Antibody Fv design against a cytoplasmic cystatin from Acari

The binder covers a stretch of β-sheet on the target, a cytoplasmic cystatin from Acari, together with adjoining loops and segments near both ends of the chain. This surface mixes exposed hydrophobic side chains with tyrosines and lysines. All structures and effects on binding are computed, not measured: each outcome is a judgement of a predicted interface.

Target sequence: MFASQVRPEVESRAGKTFAEFTPLKYKTQLVNGVNYFIKVRVGADQHIHIRAHKAFSGEVTFSAHQEDKSLEDEIVHFQ

Starting Fv: VH: EVQLVESGGGVVQPGRSLRLSCAASGFTFSKSLMHWVRQAPGKGPEWVAVIAEDPKNKHSADSVKGRFTISRDNSFNTLYLQMNSLGPEDTAVYYCARPDENPGGLSDSDNLDFWGQGTLVTVSS VL: QSVLTQPPSVSGAPGQRVTISCTGSSSNNFFLFFFHWYQQLPGRAPKLLIFDDDERPSGVPDRFSGSKSGTSASLAITGLQTEDEAYYYCQSYDDNLDERVFGGGTKVTVL

Here is the predicted structure of the unmutated complex.
């Protein structure tokens, strides 16, 4: 589950340590590799969306995140 | 009306090459991801490759990597599959397909909304 | 050997309900991705029947429904009709391979 590989960097960029980091749903985008857009539960009724790039070689790089998401928020493209 | 028409299938000997074509109409081909999917006799479908609107962004299944190349010509609304080093395991009906159009969300829908009629490739000695 | 496992066949009488399971390995992340279902009539190309776990394309009757629980997806057909006799395939995304993956298919027989 590669979403957990980027947790330290997500927490660093968010400036906080999350109570949990549970991926719930993914969407993808074909680029040179695959961009994964991931809904992550980070606490009771607390969610973020993260974007990570997986090269076809398997290398994963954290790209960006959005905070203050609900369970029901649709995963959409973001920079 | 969406149409996808595959052509170029036939009977070939092992080790030979074929190039499949898929003529598209009834939608904005240049804005759509396109796929090849094959189905061996009596088996379920097997995804083969995808190509994005930008033709340099593409990906193929491990089973065909290095032998098959997906490409597209957006000027002629045509998708291609170059198949090299064919073996008996490549015998299948080859379909081109497009994903569901999702203009408000992420463009990489992973379903396949419309399939062509298929073209049969038989690799036999 | 399919990455997604379906029973090879199910059967039911007209008017009955049948369900078809689609199970990914617990070592894969299929439960984090959508499942889609296709109907394939004899001699025809597959047709999208259910997308995004439980959504129906326009023109698909509401007696077809999809659901997901844990690592398994399910297709239900209620009010079974003779025209429903076909092969049904599930499909999802394998993030280890970056590939779309299909189940091996389930033949529905109407008795």
């Amino acid at each position: 589950m590669f979403a957990s590989q980027v947790r330290p960097e997500v927490e660093s960029r968010a400036g906080k340590t999350f109570a949990e980091f549970t991926p719930l749903k993914y969407k993808t985008q074909l680029v040179n590799g695959v961009n994964y857009f991931i809904k992550v539960r980070v606490g009771a009724d607390q969610h973020i969306h993260i974007r990570a790039h997986k090269a076809f070689s398997g290398e994963v790089t954290f790209s960006a995140h959005q905070e203050d998401k609900s369970l029901e928020d649709e995963i959409v493209h973001f920079q | 009306e969406v149409q996808l028409v595959e052509s170029g299938g036939g009977v070939v000997q092992p080790g030979r090459s074929l190039r499949l074509s898929c003529a598209a109409s009834g939608f904005t081909f240049s804005k759509s991801l396109m796929h090849w999917v094959r189905q061996a006799p009596g088996k379920g479908p097997e995804w083969v490759a995808v190509i994005a609107e930008d033709p340099k962004n593409k990906h193929s299944a491990d089973s065909v990597k290095g032998r098959f190349t997906i490409s597209r010509d957006n000027s002629f609304n045509t998708l291609y599959l170059q198949m090299n080093s064919l073996g008996p395991e490549d015998t299948a009906v080859y379909y081109c397909a497009r994903p569901d159009e999702n203009p408000g969300g992420l463009s990489d829908s992973d379903n396949l909304d419309f399939w062509g009629q298929g073209t049969l490739v038989t690799v036999s000695s | 050997q399919s990455v997604l496992t379906q029973p090879p066949s199910v059967s039911g009488a007209p008017g009955q309900r049948v369900t078809i399971s689609c199970t990914g390995s617990s070592s894969n992340n299929f439960f984090l991705f959508f499942f889609h279902w296709y109907q394939q009539l004899p001699g025809r190309a597959p047709k999208l029947l259910i997308f995004d776990d439980d959504e129906r394309p326009s023109g698909v009757p509401d007696r077809f429904s999809g659901s997901k629980s844990g690592t398994s997806a399910s297709l239900a057909i209620t009010g079974l009709q003779t025209e429903d006799e076909a092969y049904y395939y599930c499909q999802s995304y394998d993030d280890n391979l970056d590939e779309r993956v299909f189940g091996g298919g389930t033949k529905v027989t109407v008795l």

Binder residues are marked HC (heavy chain) or LC (light chain), and unmarked residues belong to the target. Numbering is sequential along each chain. The parent sequence is the best design so far, initially the starting Fv.

At the start, CDR-H2 lies over Leu30, Val31 and Phe56, while CDR-H3 sets HC Leu106 among Lys27, Phe37, Ile75, Val76 and His77. CDR-L1 covers Met1 and the strand from Pro23 to Tyr26, and CDR-L3 meets Thr28, Val34, Tyr36 and Lys54.

1. HC A52D + HC N57L + LC F31V is a far poorer predicted binder. In the parent sequence, HC Ala52 grazes Leu30, HC Asn57 rests on Leu30 and Val31, and LC Phe31 has no lasting contact. The mutant cannot be placed reliably on the target. A carboxylate beside hydrophobic Leu30 may be costly, but the three mutations cannot be separated.

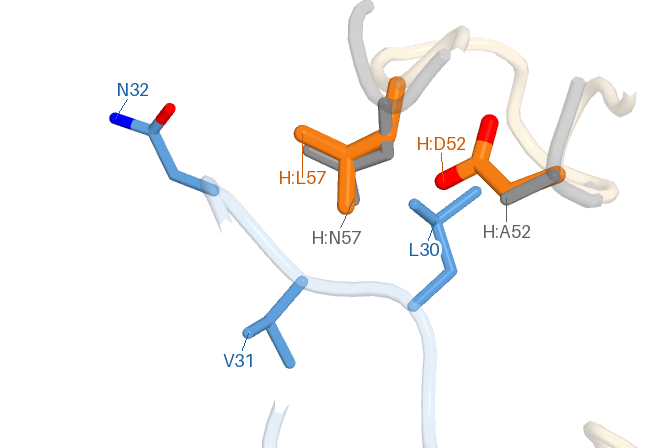
HC N57L and HC A52D near Leu30, Val31 and Asn32, with old side chains gray, new ones orange and target residues blue. Throughout, dashed lines are the polar contacts of just the one model drawn; the text counts only contacts that most of the models share.

2. HC D108A is predicted to bind worse. This CDR-H3 aspartate only brushes Thr28, and alanine makes no consistent contact, while LC Leu32 picks up Met1. These small changes do not explain the loss, though the aspartate may help shape its loop.

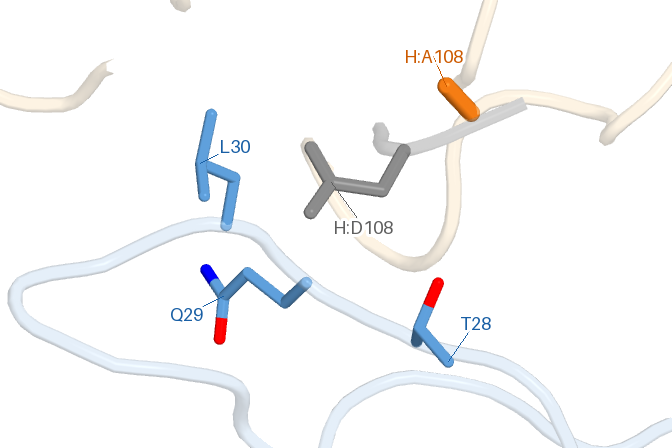
HC D108A beside target Thr28, Gln29 and Leu30.

3. With HC N57G + LC F34L + LC D95N + LC D98L, predicted affinity is lower. HC Gly57 gives up most of the packing on Leu30 and Val31, and LC Leu34 leaves Lys25. LC Leu98 reaches Phe56 but cannot form the aspartate's salt bridge to Lys54 or its hydrogen bond to Tyr36. LC Asn95 supplies a new bond to Tyr36, yet the gains apparently fall short of the losses.

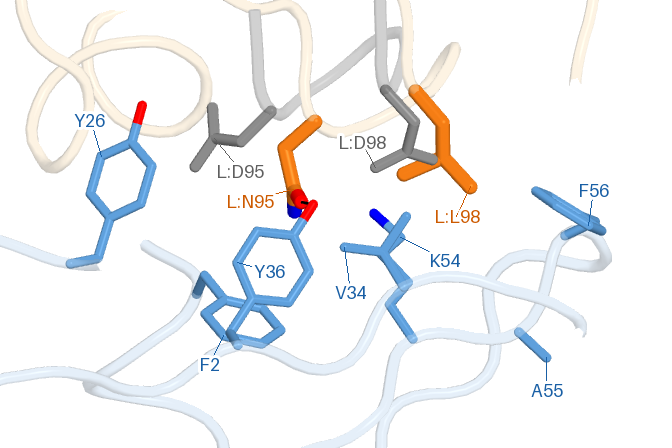
LC D98L and LC D95N with target Val34, Tyr36, Lys54 and Phe56.

4. HC H59P is predicted to bind far worse. The CDR-H2 histidine lies against Phe56, whereas the mutant has no dependable binding mode. Proline removes the imidazole and a backbone NH and restricts the main chain, so either lost packing or local distortion could be responsible.

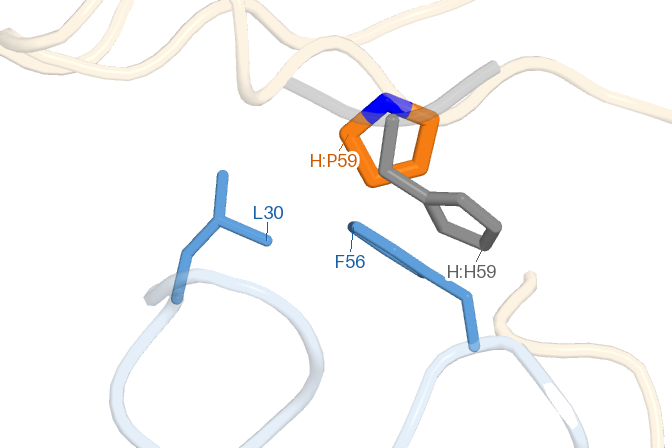
HC H59P with target Leu30 and Phe56.

5. HC N57D + HC G104D + LC D53Y + LC D98W gives a poorer predicted binder. The pose shifts as LC Trp98 spreads over Val34, Lys54, Ala55 and Phe56, without the aspartate's polar bonds. HC Asp57 bonds to the Asn32 backbone but leaves Val31, HC Asp104 only skims the target, and LC Tyr53 stays clear. Light-chain packing lost at Leu24, Thr28 and Tyr36 may contribute.

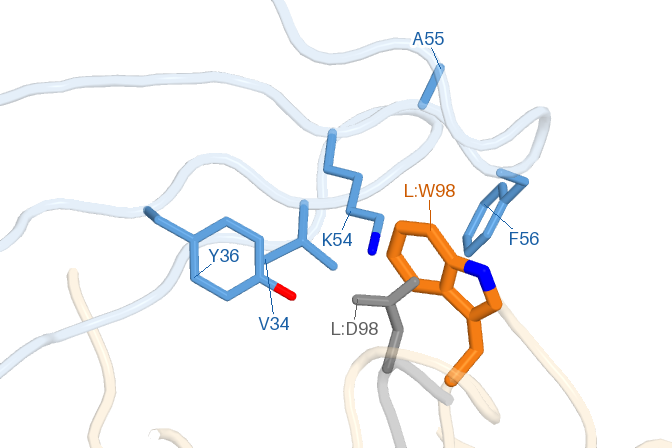
LC D98W with target Val34, Tyr36, Lys54, Ala55 and Phe56.

6. For HC N57D + HC G104Y + LC L32G + LC F33M, predicted affinity is lower. In a shifted pose, HC Asp57 bonds to the Asn32 backbone and HC Tyr104 leans on Val76. Both mutated CDR-L1 residues disengage, however, losing their packing on Pro23, Leu24 and Tyr26 and a main-chain hydrogen bond to Tyr26. Releasing this strand plausibly outweighs the gains.

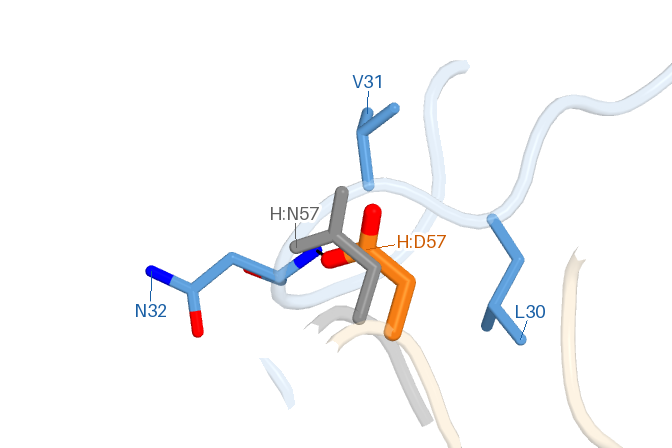
HC N57D beside target Leu30, Val31 and Asn32.

7. HC N57W + LC F33Y + LC D98W is predicted to bind worse. HC Trp57 extends to Asn32, LC Tyr33 stays on Tyr26, and LC Trp98 trades polar bonds for contact with Ala55 and Phe56. Nearby, LC Tyr93 comes off Thr28 and LC Asp95 off Tyr36. The contacts offer no clear cause, but wider coverage by large rings is not enough here.

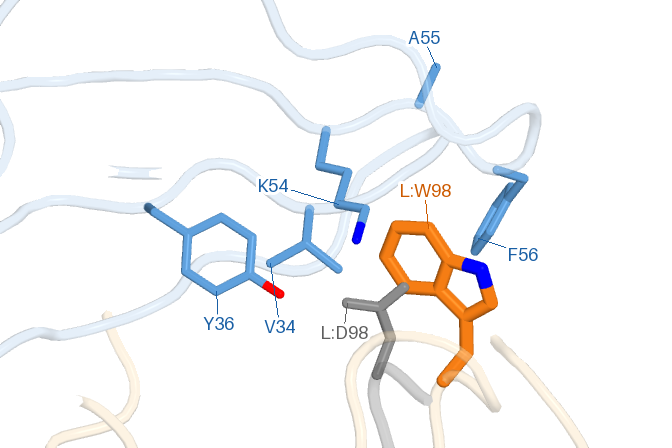
LC D98W among target Val34, Tyr36, Lys54, Ala55 and Phe56.

8. LC D98N alone makes a poorer predicted binder. The aspartate touches Val34, hydrogen-bonds to Tyr36 and pairs with Lys54, whereas the neutral amide contacts only Phe56. The pose also shifts, and LC Leu32 loses its packing on Leu24 and Tyr26, so part of the cost may arise away from the mutation.

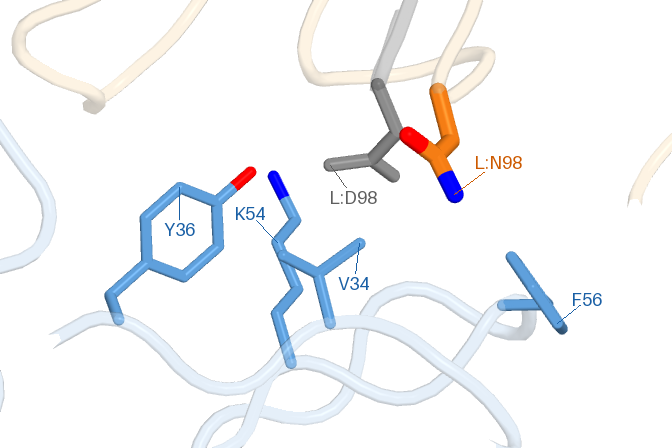
LC D98N with target Val34, Tyr36, Lys54 and Phe56.

9. LC D98S leaves predicted affinity about unchanged, and the parent sequence is kept. Serine likewise contacts only Phe56, and some packing on Lys25 and Thr28 disappears, but LC Leu32 holds its place. The salt bridge therefore looks dispensable, and loss of charge alone is unlikely to explain the asparagine result.

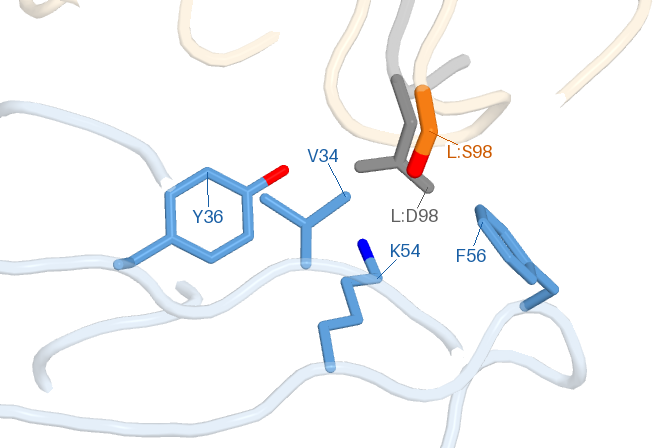
LC D98S with target Val34, Tyr36, Lys54 and Phe56.

10. HC A52N + LC F34L + LC Y93W has lower predicted affinity. HC Asn52 gains a hydrogen bond to the Leu30 backbone, and LC Leu34 sits on Tyr26 instead of Lys25. LC Trp93 still bonds to Tyr36 but exchanges Thr28 for Tyr26, while LC Asp95 slips off Tyr36. No single cause stands out from these exchanges.

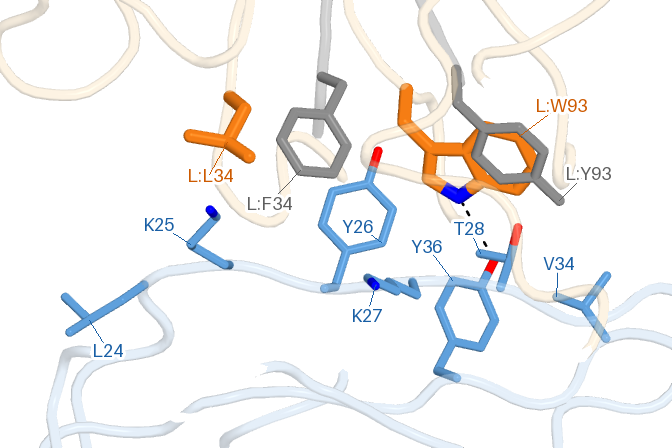
LC Y93W and LC F34L near target Lys25, Tyr26, Thr28 and Tyr36.

11. LC L32R + LC Y93K + LC D95N + LC D98F is predicted to bind worse. The pose shifts, LC Arg32 makes only glancing contacts, and LC Phe33 leaves Tyr26. LC Lys93 keeps a hydrogen bond to Tyr36, but neither it nor LC Asn95 packs against that ring. LC Phe98 covers Val34 and Lys54 through Phe56. Flexible cations may be poor substitutes for leucine and tyrosine on a surface already bearing lysines.

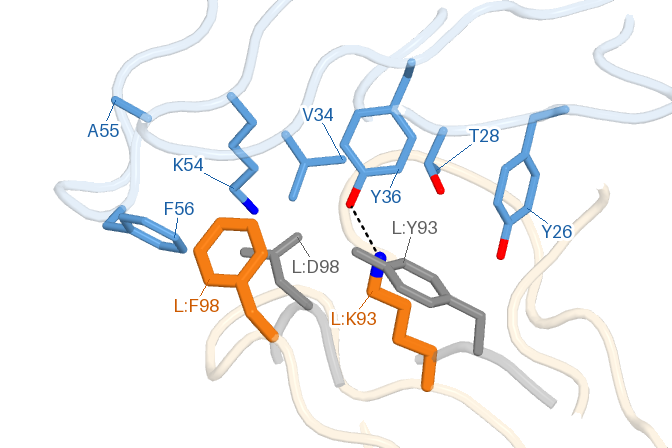
LC D98F and LC Y93K with target Val34, Tyr36, Lys54 and Phe56.

12. HC I51L + LC L32I + LC D95E is a poorer predicted binder. Conservative as they are, these mutations produce a different pose. LC Ile32 lies on Tyr26 and Thr28, abandoning Pro23 and Leu24, and its backbone hydrogen bond moves from Tyr26 to Thr28. LC Glu95 bonds to Tyr26 and Tyr36, while HC Leu51 loses a faint Leu30 contact. The new alignment along the strand presumably fits less well.

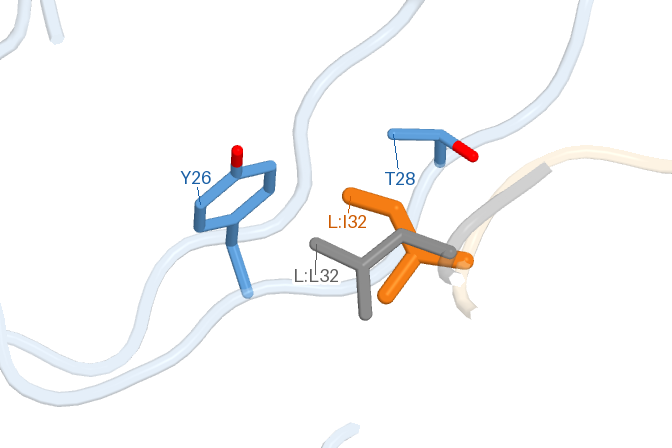
LC L32I near target Tyr26 and Thr28, with the old binder superimposed on the new pose.

13. HC E53Q + HC S107V + LC D98F is a better predicted binder and becomes the parent sequence. HC Val107 forms a main-chain hydrogen bond with the Thr28 backbone, where serine had no stable contact; valine's preference for extended conformations may help. LC Phe98 trades the aspartate's polar bonds for added packing on Ala55 and Phe56, and HC Gln53 stays off the target. Elsewhere, HC Asp110 bonds to Tyr26 and HC Asn57 to the Asn32 backbone. The gain belongs to the set, especially as LC D98F also occurs in mutant 11.

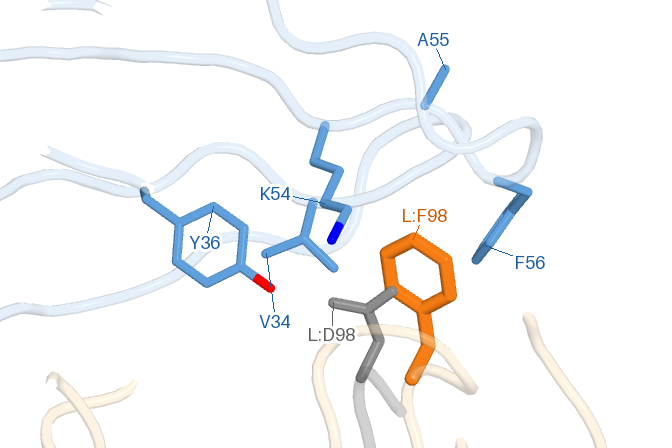
LC D98F with target Val34, Tyr36, Lys54, Ala55 and Phe56.

14. With HC V107A + HC D108L + LC F33L + LC Y93I, predicted affinity is far lower. HC Ala107 loses the backbone pairing with Thr28, and HC Leu108 cannot keep the salt bridge that the aspartate now makes to Lys27. LC Leu33 lets go of Tyr26, and LC Ile93 of Tyr36. The size of the drop probably reflects several anchors failing together.

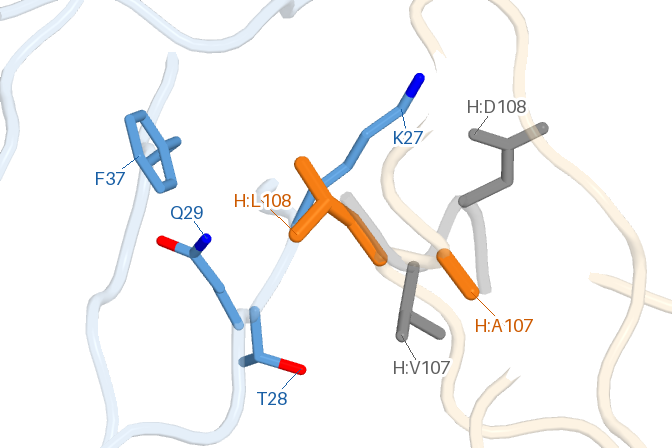
HC D108L and HC V107A near target Lys27, Thr28, Gln29 and Phe37, with the old binder superimposed on the new pose.

15. HC N102L + HC D110W + LC N28F is predicted to bind worse. HC Trp110 still lies on Tyr26 but hydrogen-bonds to Thr28 instead, while HC Leu102 and LC Phe28 make little or no contact. The salt bridge from HC Asp108 to Lys27 and the bond from HC Asn57 to Asn32 disappear. The bulky indole may disturb the arrangement of CDR-H3.

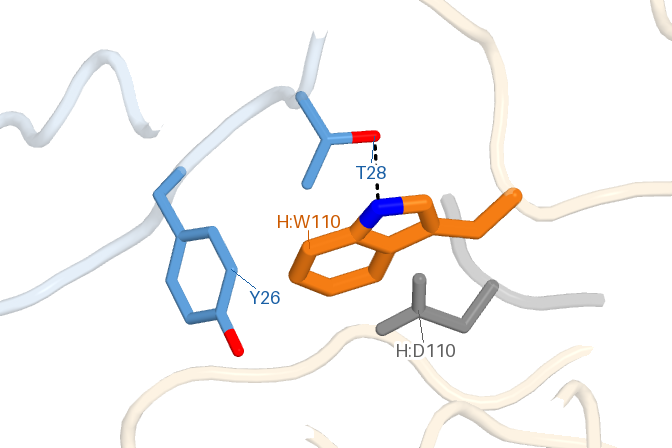
HC D110W beside target Tyr26 and Thr28.

16. LC F34M has higher predicted affinity and is carried forward. Methionine contacts Lys25 and Tyr26, just as phenylalanine does, so the differences lie elsewhere. HC Val107 now nestles against Lys27, Phe37 and Val76, although other heavy-chain contacts with Lys27, Leu30 and Asn32 lapse. A flexible, unbranched side chain may let CDR-H3 settle while keeping the Lys25 contact that leucine lacks in mutants 3 and 10.

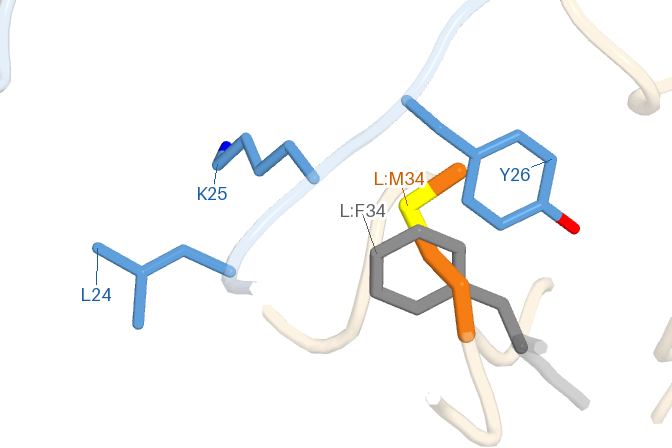
LC F34M beside target Leu24, Lys25 and Tyr26.

17. HC N57F + HC L106E + LC F30G + LC L32F is predicted to bind better, and all four mutations enter the parent sequence. HC Phe57 covers Asn32 as well as Leu30 and Val31, and HC Glu106 keeps the leucine's contact with His77. LC Gly30 remains off the target, LC Phe32 withdraws from Lys25 and Tyr26, and neighbouring LC Phe33 gains Pro23 and Leu24. LC Asp95 loses a salt bridge to Lys54. Improved hydrophobic packing could explain the result, but no mutation is tested alone.

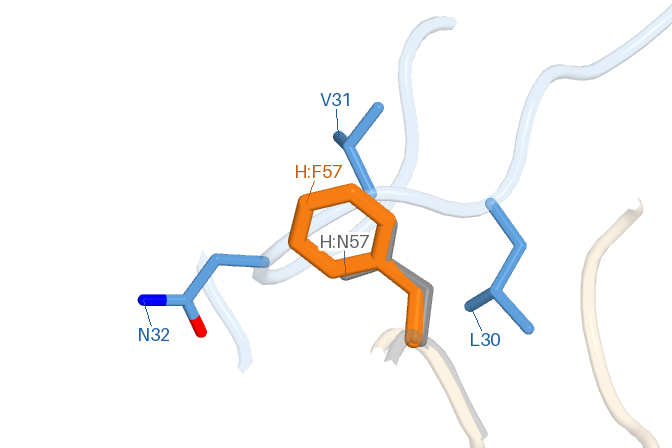
HC N57F beside target Leu30, Val31 and Asn32.

18. HC F57Y + LC F33R + LC Y93R + LC F98W gives a poorer predicted binder. HC Tyr57 preserves the existing contacts, and LC Trp98 adds Gly33. LC Arg33, though, loses Met1, Pro23, Leu24 and Tyr26, with LC Phe32 recovering only Tyr26. Hydrogen bonds from LC position 93 to Tyr36 and from LC Asn96 to Lys54 also go. The arginines seem the likeliest cause.

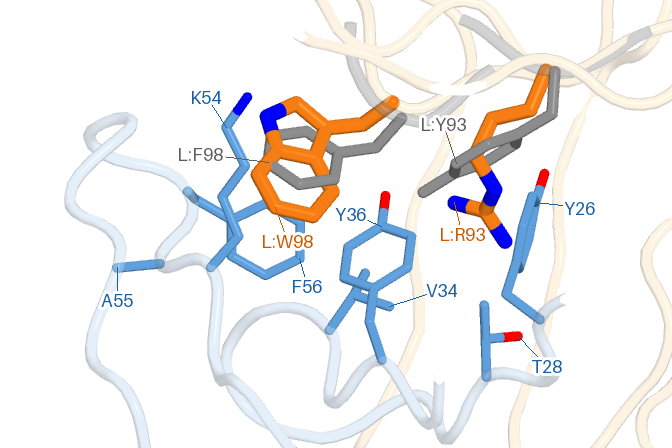
LC F98W and LC Y93R with target Val34, Tyr36, Lys54 and Phe56.

Mutant 17 is the best design overall, with a confidently modelled interface and far higher predicted affinity than the starting Fv. It carries HC E53Q + HC N57F + HC L106E + HC S107V + LC F30G + LC L32F + LC F34M + LC D98F.

Final Fv: VH: EVQLVESGGGVVQPGRSLRLSCAASGFTFSKSLMHWVRQAPGKGPEWVAVIAQDPKFKHSADSVKGRFTISRDNSFNTLYLQMNSLGPEDTAVYYCARPDENPGGEVDSDNLDFWGQGTLVTVSS VL: QSVLTQPPSVSGAPGQRVTISCTGSSSNNGFFFMFHWYQQLPGRAPKLLIFDDDERPSGVPDRFSGSKSGTSASLAITGLQTEDEAYYYCQSYDDNLFERVFGGGTKVTVL

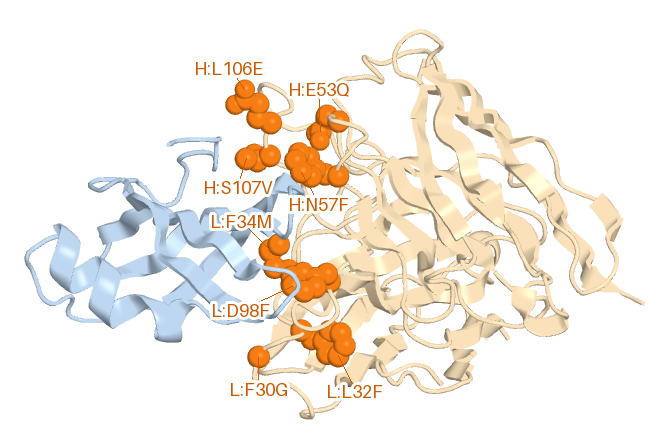
The whole final complex, with the target pale blue, the binder pale orange and side chains that differ from the start as orange spheres.

The predictions favor a binder that holds the strand from Pro23 to Thr28 with both chains. On the light chain, that means aromatic LC Phe33 over Met1, Pro23, Leu24 and Tyr26, and flexible, hydrophobic LC Met34 on Lys25 and Tyr26; the methionine is the only gain traced to a single mutation. In CDR-H3, compact HC Val107 fits against Lys27, Phe37, Val76 and His77. Polar neighbours supply hydrogen bonds: HC Asp110 to Tyr26, HC Asn102 and HC Ser109 to Lys27, and HC Asp108, which makes the backbone pairing in the final model, to Thr28.

Around this strand, the favored design places phenylalanines on two largely hydrophobic patches, HC Phe57 at Leu30 and Val31 and LC Phe98 at Val34 and Phe56, although both arrive with other mutations. It keeps HC His59 against Phe56 and LC Tyr93, which offers both a ring and a hydrogen bond, against Tyr36. A salt bridge to Lys54 appears optional.

The predictions disfavor proline at HC 59, alanine at HC 108 and asparagine at LC 98, each tested alone. With less certainty, the combined mutants argue against polar side chains at HC 52, positive charges at LC 32, LC 33 and LC 93, and tryptophan at HC 57, HC 110, LC 93 or LC 98, where added bulk never comes with higher predicted affinity.